Student: The target is a MerR family transcriptional regulator from Bacillaceae.

Target sequence: MNIYTANELTELLQQYDSTLKLRTIRYYTQLSLLPPLELVGNKRVYTDKHLIYGKAILTLTRTGETLGNIQNVLKDLSYQDIERVANQLEFINSENVLHQETHLINDSVAITLDTNLSPIMKQKVIQSVSQLFHNGDTHNGN

Starting minibinder: PPSYEVKAYEPIEITIKGKKRWLVFVRAKDYRKKRTYILSAIAKSEELAKKAADAMVKVLVEELAKEEAEAEQ

Here is the predicted structure of the unmutated complex.
Amino acid sequence: MNIYTANELTELLQQYDSTLKLRTIRYYTQLSLLPPLELVGNKRVYTDKHLIYGKAILTLTRTGETLGNIQNVLKDLSYQDIERVANQLEFINSENVLHQETHLINDSVAITLDTNLSPIMKQKVIQSVSQLFHNGDTHNGN
Amino acid sequence: PPSYEVKAYEPIEITIKGKKRWLVFVRAKDYRKKRTYILSAIAKSEELAKKAADAMVKVLVEELAKEEAEAEQ
């Protein structure tokens, strides 16, 4: 089990969000978005568990959720589910870039698109997801 | 091998404002342009999240395949 200072944890997470600041990690700790710090000797330290939680928070911010909503989500997730959310961030490999725009398709689906997608790709993705609600799920009659 | 890769991850159940939602990510890599794209959907059901991800994958594969074919001509 690795231990980290707040500065070291921040640097590890900056690989996924270069705008993340040390004061943000301390704020997440104060809000209990991160687990309680562990006491090693006379120092409070972050651990690999905190790294997993930090990655999960970064993943969830890509959905456009507020920190308050993210806090509620984390309270309801098991640690295994938190690891699954965190692991999605690892596979994305989008270092320094979490650029996204959110589109509300309807009351059942919202999507988030990478802003670097071409305008044609963005429009076709939006249209394709929207088509799920055109005669796709139920008979609609004429 | 293709010059692109598109992958959908399994949906994850989350709670937003006391309501269950399903979050899914889609990743597309374009090796020719050296670009990675991240997309997501939040849906009211796991099934709808999977359908949204599949729709995204289909579009990304079609468009990246077109670009690959045009670049090879």
């Amino acid at each position: 089990m690795n231990i980290y200072t707040a500065n070291e944890l921040t640097e590890l997470l900056q690989q996924y969000d270069s705008t993340l600041k040390l004061r943000t990690i301390r704020y997440y700790t104060q809000l209990s978005l991160l687990p309680p710090l562990e006491l090693v000797g006379n120092k409070r330290v972050y651990t690999d568990k905190h790294l997993i939680y930090g990655k999960a928070i970064l993943t969830l911010t890509r959905t456009g959720e507020t920190l308050g909503n993210i806090q509620n989500v984390l309270k309801d997730l098991s640690y295994q589910d938190i690891e699954r959310v965190a692991n999605q961030l690892e596979f994305i490999n989008s270092e320094n870039v979490l650029h996204q725009e959110t589109h509300l398709i309807n009351d059942s689906v919202a999507i988030t698109l990478d802003t670097n997608l071409s305008p044609i790709m963005k429009q076709k993705v939006i249209q394709s997801v929207s088509q799920l609600f055109h005669n796709g799920d139920t008979h609609n009659g004429n | 091998p293709p010059s692109y890769e598109v992958k959908a991850y399994e949906p994850i159940e989350i709670t937003i404002k006391g309501k269950k939602r399903w979050l899914v990510f889609v990743r597309a890599k374009d090796y020719r342009k050296k670009r990675t794209y991240i997309l997501s959907a939040i849906a009211k059901s796991e099934e709808l999240a999977k359908k949204a991800a599949d729709a995204m994958v289909k579009v990304l594969v079609e468009e990246l395949a077109k670009e690959e074919a045009e670049a090879e001509q």

Tutor: Every structure here is modelled, so each effect on binding is a prediction rather than a measurement.

Student: What does Y9M+R27L+S40Y do in the first round?

Tutor: It is inferior by the score, so the start remains the reference. Binder loop residue 9 and strand residue 27 both let go of target F91, including R27's hydrogen bond to its backbone. That may outweigh strand residue Y40's added packing on target T112.

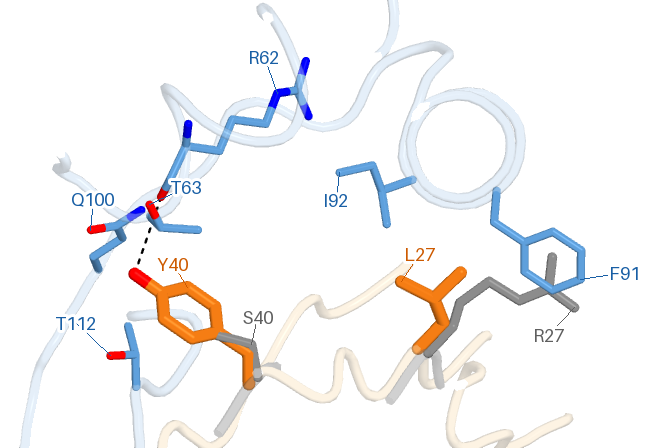
S40Y and R27L near target T112 and F91, with old side chains gray, new ones orange and target residues blue. Throughout, dashed lines are the polar contacts of just the one model drawn; the text follows the consensus of the predictions, so the two can differ.

Student: What about K44L+A55V?

Tutor: The pair is predicted to be severely damaging. In a binder loop, leucine cannot make K44's salt bridge and hydrogen bond to target D107. In the helix, V55 reaches target L132 but loses the backbone hydrogen bond to S128, and the pose shifts.

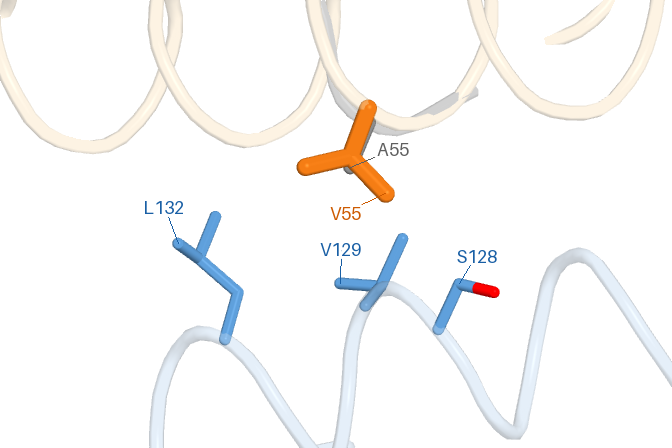
A55V beside target S128, V129 and L132, with the old binder laid onto the new pose.

Student: And A41P+L60R?

Tutor: Far inferior by the score, with no reliable binding arrangement. Proline may disrupt the binder strand that pairs with target A110 to D114, while arginine puts a charge on the helix near nonpolar target L117 and M121. Either could be responsible.

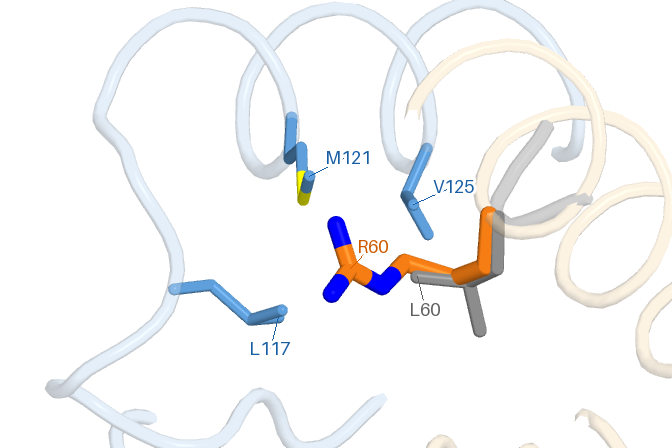
L60R near target L117, M121 and V125, with the variant laid onto the earlier design's pose.

Student: How does K7Q+A52T fare?

Tutor: It is predicted to be advantageous and becomes the reference. Binder helix residue A52 only grazes target V129 and L132, whereas threonine settles against V129, perhaps filling a small gap. Strand residue 7 has no lasting contact before or after, though its change may still contribute.

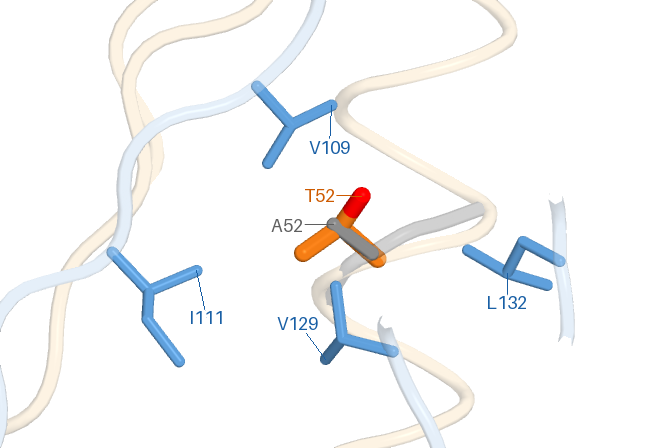
A52T among target V109, I111, V129 and L132.

Student: What follows from Y9L+I12V?

Tutor: The design is superior by the score, and both loop changes carry forward. Binder L9 lies against target Q88 as well as F91, and binder Q7 and F25 now meet F91 too. Fuller packing there may compensate for the shorter V12 drawing back from target V85 and Q88.

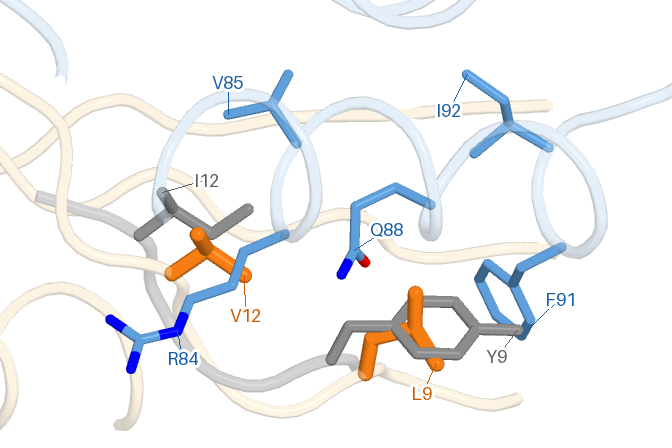
I12V and Y9L near target R84, V85, Q88 and F91.

Student: Then V12A+A43T?

Tutor: That is inferior by the score. Binder residue 12 still only skims target R84, V85 and Q88, while strand residue T43 gains packing on target V109. The contacts do not explain the decline.

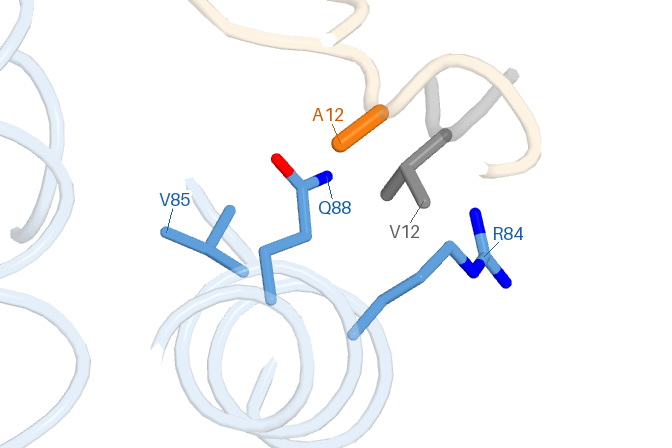
V12A beside target R84, V85 and Q88.

Student: What happens with L9P+T52S+E67N?

Tutor: These changes are predicted to be damaging. Binder P9 keeps target F91 but loses Q88. Lacking threonine's methyl group, S52 hardly reaches target V129, and helix residue 67 gives up a marginal contact with target M121. Thinner packing is a plausible cause.

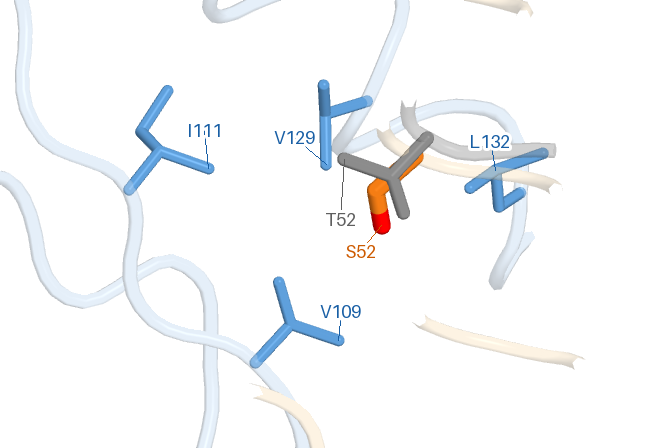
T52S near target V109, V129 and L132.

Student: And L39Y+K44M?

Tutor: By the score, it is far inferior. Binder strand residue L39 nestles against target L113, L117 and V125; tyrosine loses V125, perhaps fitting this nonpolar patch poorly. M44 keeps the backbone bond to target S108 but, like leucine earlier, leaves D107.

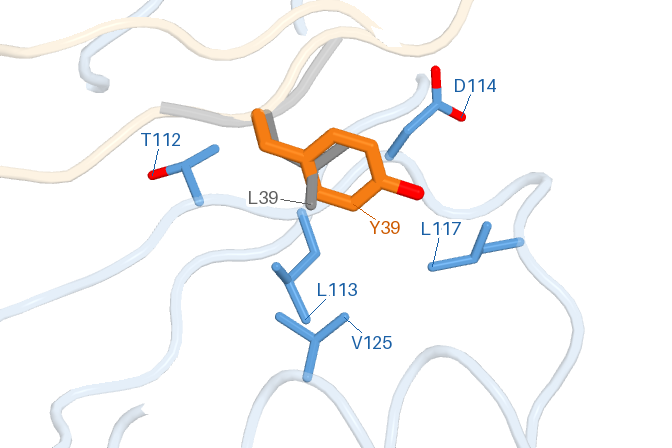
L39Y near target L113, L117 and V125.

Student: How about L9V+L39H?

Tutor: The prediction is that it is damaging. Binder V9 retains target Q88 and F91, so suspicion falls more on H39. It hydrogen-bonds to the backbone of target D114 but loses V125, and neighboring binder I38 loses its backbone pairing with D114.

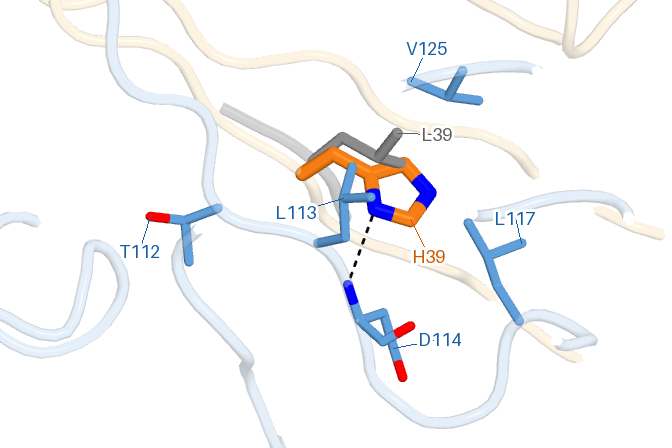
L39H near target L113, D114, L117 and V125.

Student: What comes of L23I+S40D+A55E?

Tutor: It is inferior by the score, despite new hydrogen bonds from binder D40 to target T112 and binder E55 to target S128. Strand residue 23 pulls back from target T63, and E55 brings a charge against target V129 and L132. Those costs may exceed the gains.

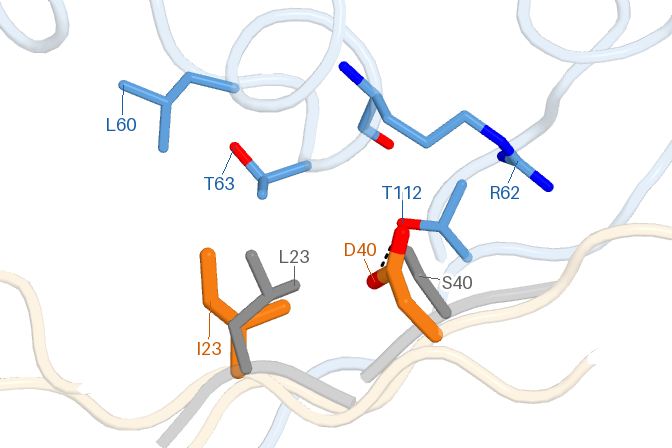
S40D and L23I near target T112 and T63.

Student: And I16P+R35M+K51A?

Tutor: This set is superior by the score and becomes the reference. Binder strand residue 35 goes from brushing target N96 and N116 to packing on both, perhaps because uncharged methionine settles there more easily. Helix residue A51 keeps target L132, loop residue 16 stays peripheral, and binder I14 gains target L60. No single change can be credited.

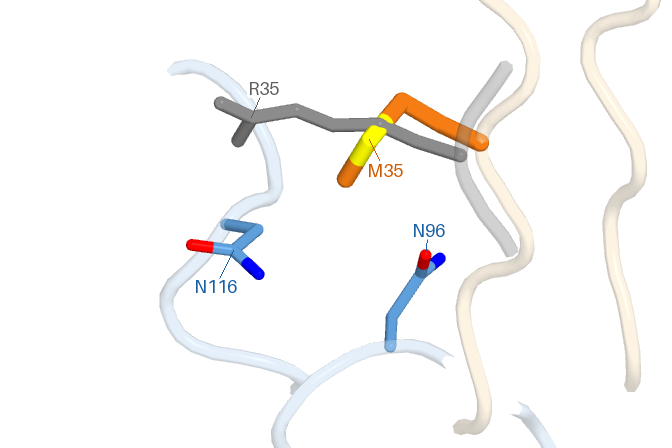
R35M beside target N96 and N116.

Student: What does F25Y+A55Y give?

Tutor: A design predicted to be heavily damaged by the changes. Binder strand residue F25 fits among target T59, T63, Q88, F91 and I92, but tyrosine keeps only the last two, suggesting its hydroxyl is poorly accommodated. Bulky Y55 trades target S128 for L132.

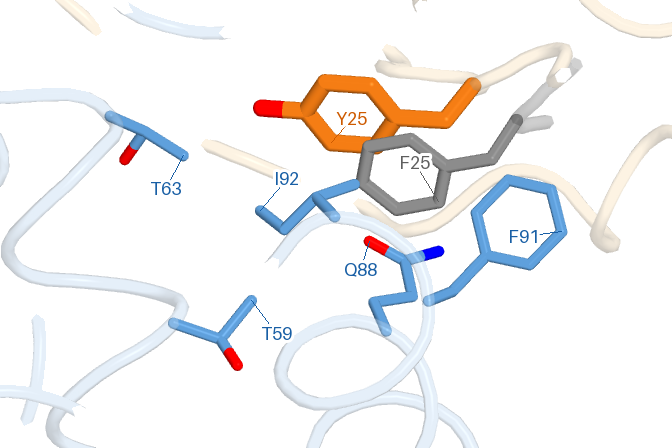
F25Y among target T59, T63, Q88, F91 and I92.

Student: Next, I38F+A43L?

Tutor: It is far inferior by the score. Both binder strand residues gain contacts: F38 adds target F91, S94 and V97 to I92, and L43 reaches target V109 and F133. However, binder S40 loses some hydrogen bonding to target T112, so the bulk may strain the strand pairing.

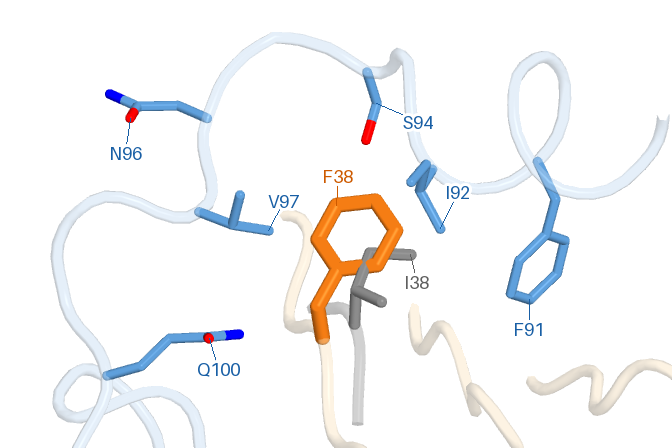
I38F near target F91, I92, S94 and V97.

Student: What about L9F+I14L?

Tutor: These loop changes are predicted to be damaging. Binder F9, like the original tyrosine, meets target F91 without Q88, and binder Q7 and F25 lose F91. L14 exchanges target L60 for V73. The looser grouping around F91 may matter.

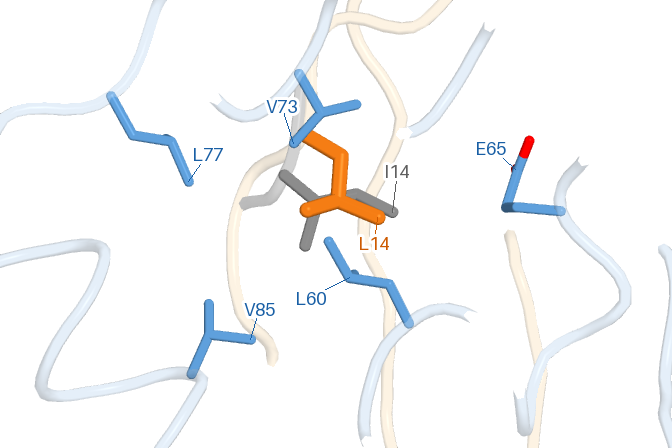
I14L near target L60 and V73.

Student: And Q7Y+L39K?

Tutor: The pair is predicted to be severely damaging, and the model finds no trustworthy placement. Binder L39's nonpolar site seems ill suited to lysine's charge, although tyrosine replacing Q7, which rests on target F91, could also contribute.

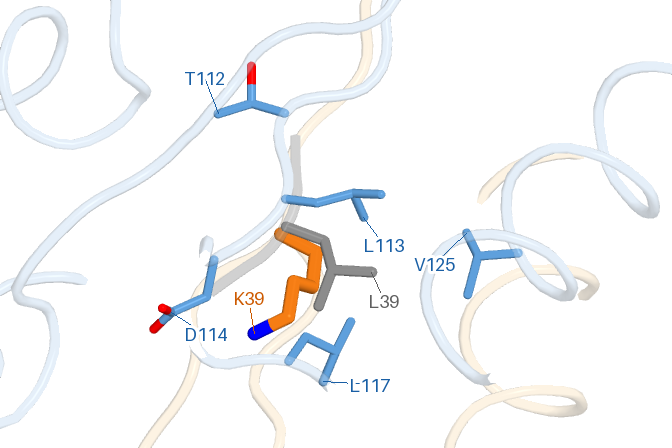
L39K near target L113, L117 and V125.

Student: How does L48M+E63Q do?

Tutor: It is predicted to be tolerated, scoring about level, and the reference stays. On the binder helix, M48 preserves leucine's packing on target S108, V109 and F133. Q63 keeps target M121 but loses the salt bridge to K124. Binder K66 also no longer sits near that like charge, possibly offsetting the loss.

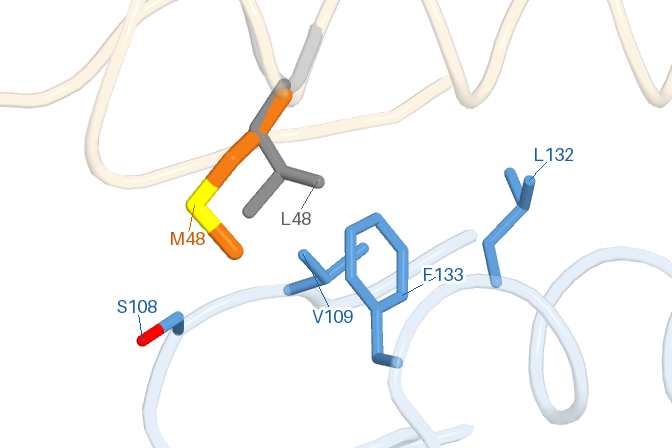
L48M near target S108, V109 and F133.

Student: Which design is best overall?

Tutor: The one carrying K7Q+Y9L+I12V+I16P+R35M+K51A+A52T. It is far superior to the start by the score, with a confidently modelled interface.

Final sequence: PPSYEVQALEPVEITPKGKKRWLVFVRAKDYRKKMTYILSAIAKSEELAKATADAMVKVLVEELAKEEAEAEQ

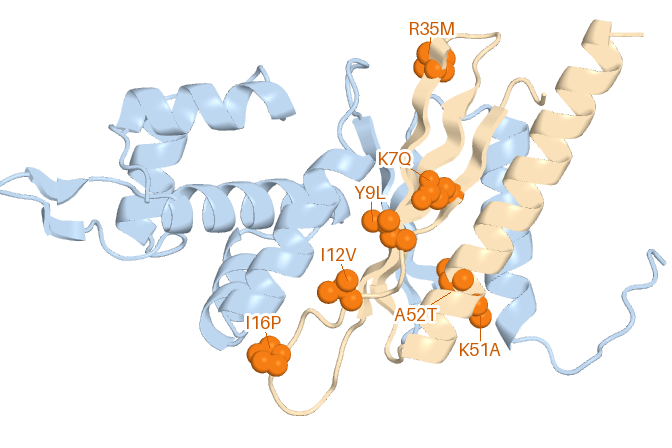
The final complex, with the target pale blue, the binder pale orange and side chains differing from the start as orange spheres.

Student: What does this target want from a binder?

Tutor: Since changes come in groups, individual preferences are inferences. The predictions favor a binder strand whose residues 38, 40, 42 and 44 pair with the backbone of target D114, T112, A110 and S108. Along it, they favor leucine at 39 for the target's nonpolar patch and lysine at 44 beside target D107, with methionine at 35 near target N96 and N116.

Around target F91, they favor binder L9, F25 and the hydrogen-bonding R27. On the binder helix, they favor leucine or methionine at 48, threonine at 52 against target V129, and a small alanine at 55, with M56, V59 and L64 covering target I111, V125 and M121. The salt bridge from binder E63 appears dispensable.

They disfavor proline within the pairing strand, charge at binder 39 or 60, and extra bulk at 38, 43 or 55. Added contacts often accompany inferior designs here, so preserving the strand pairing and close nonpolar fit appears to matter more.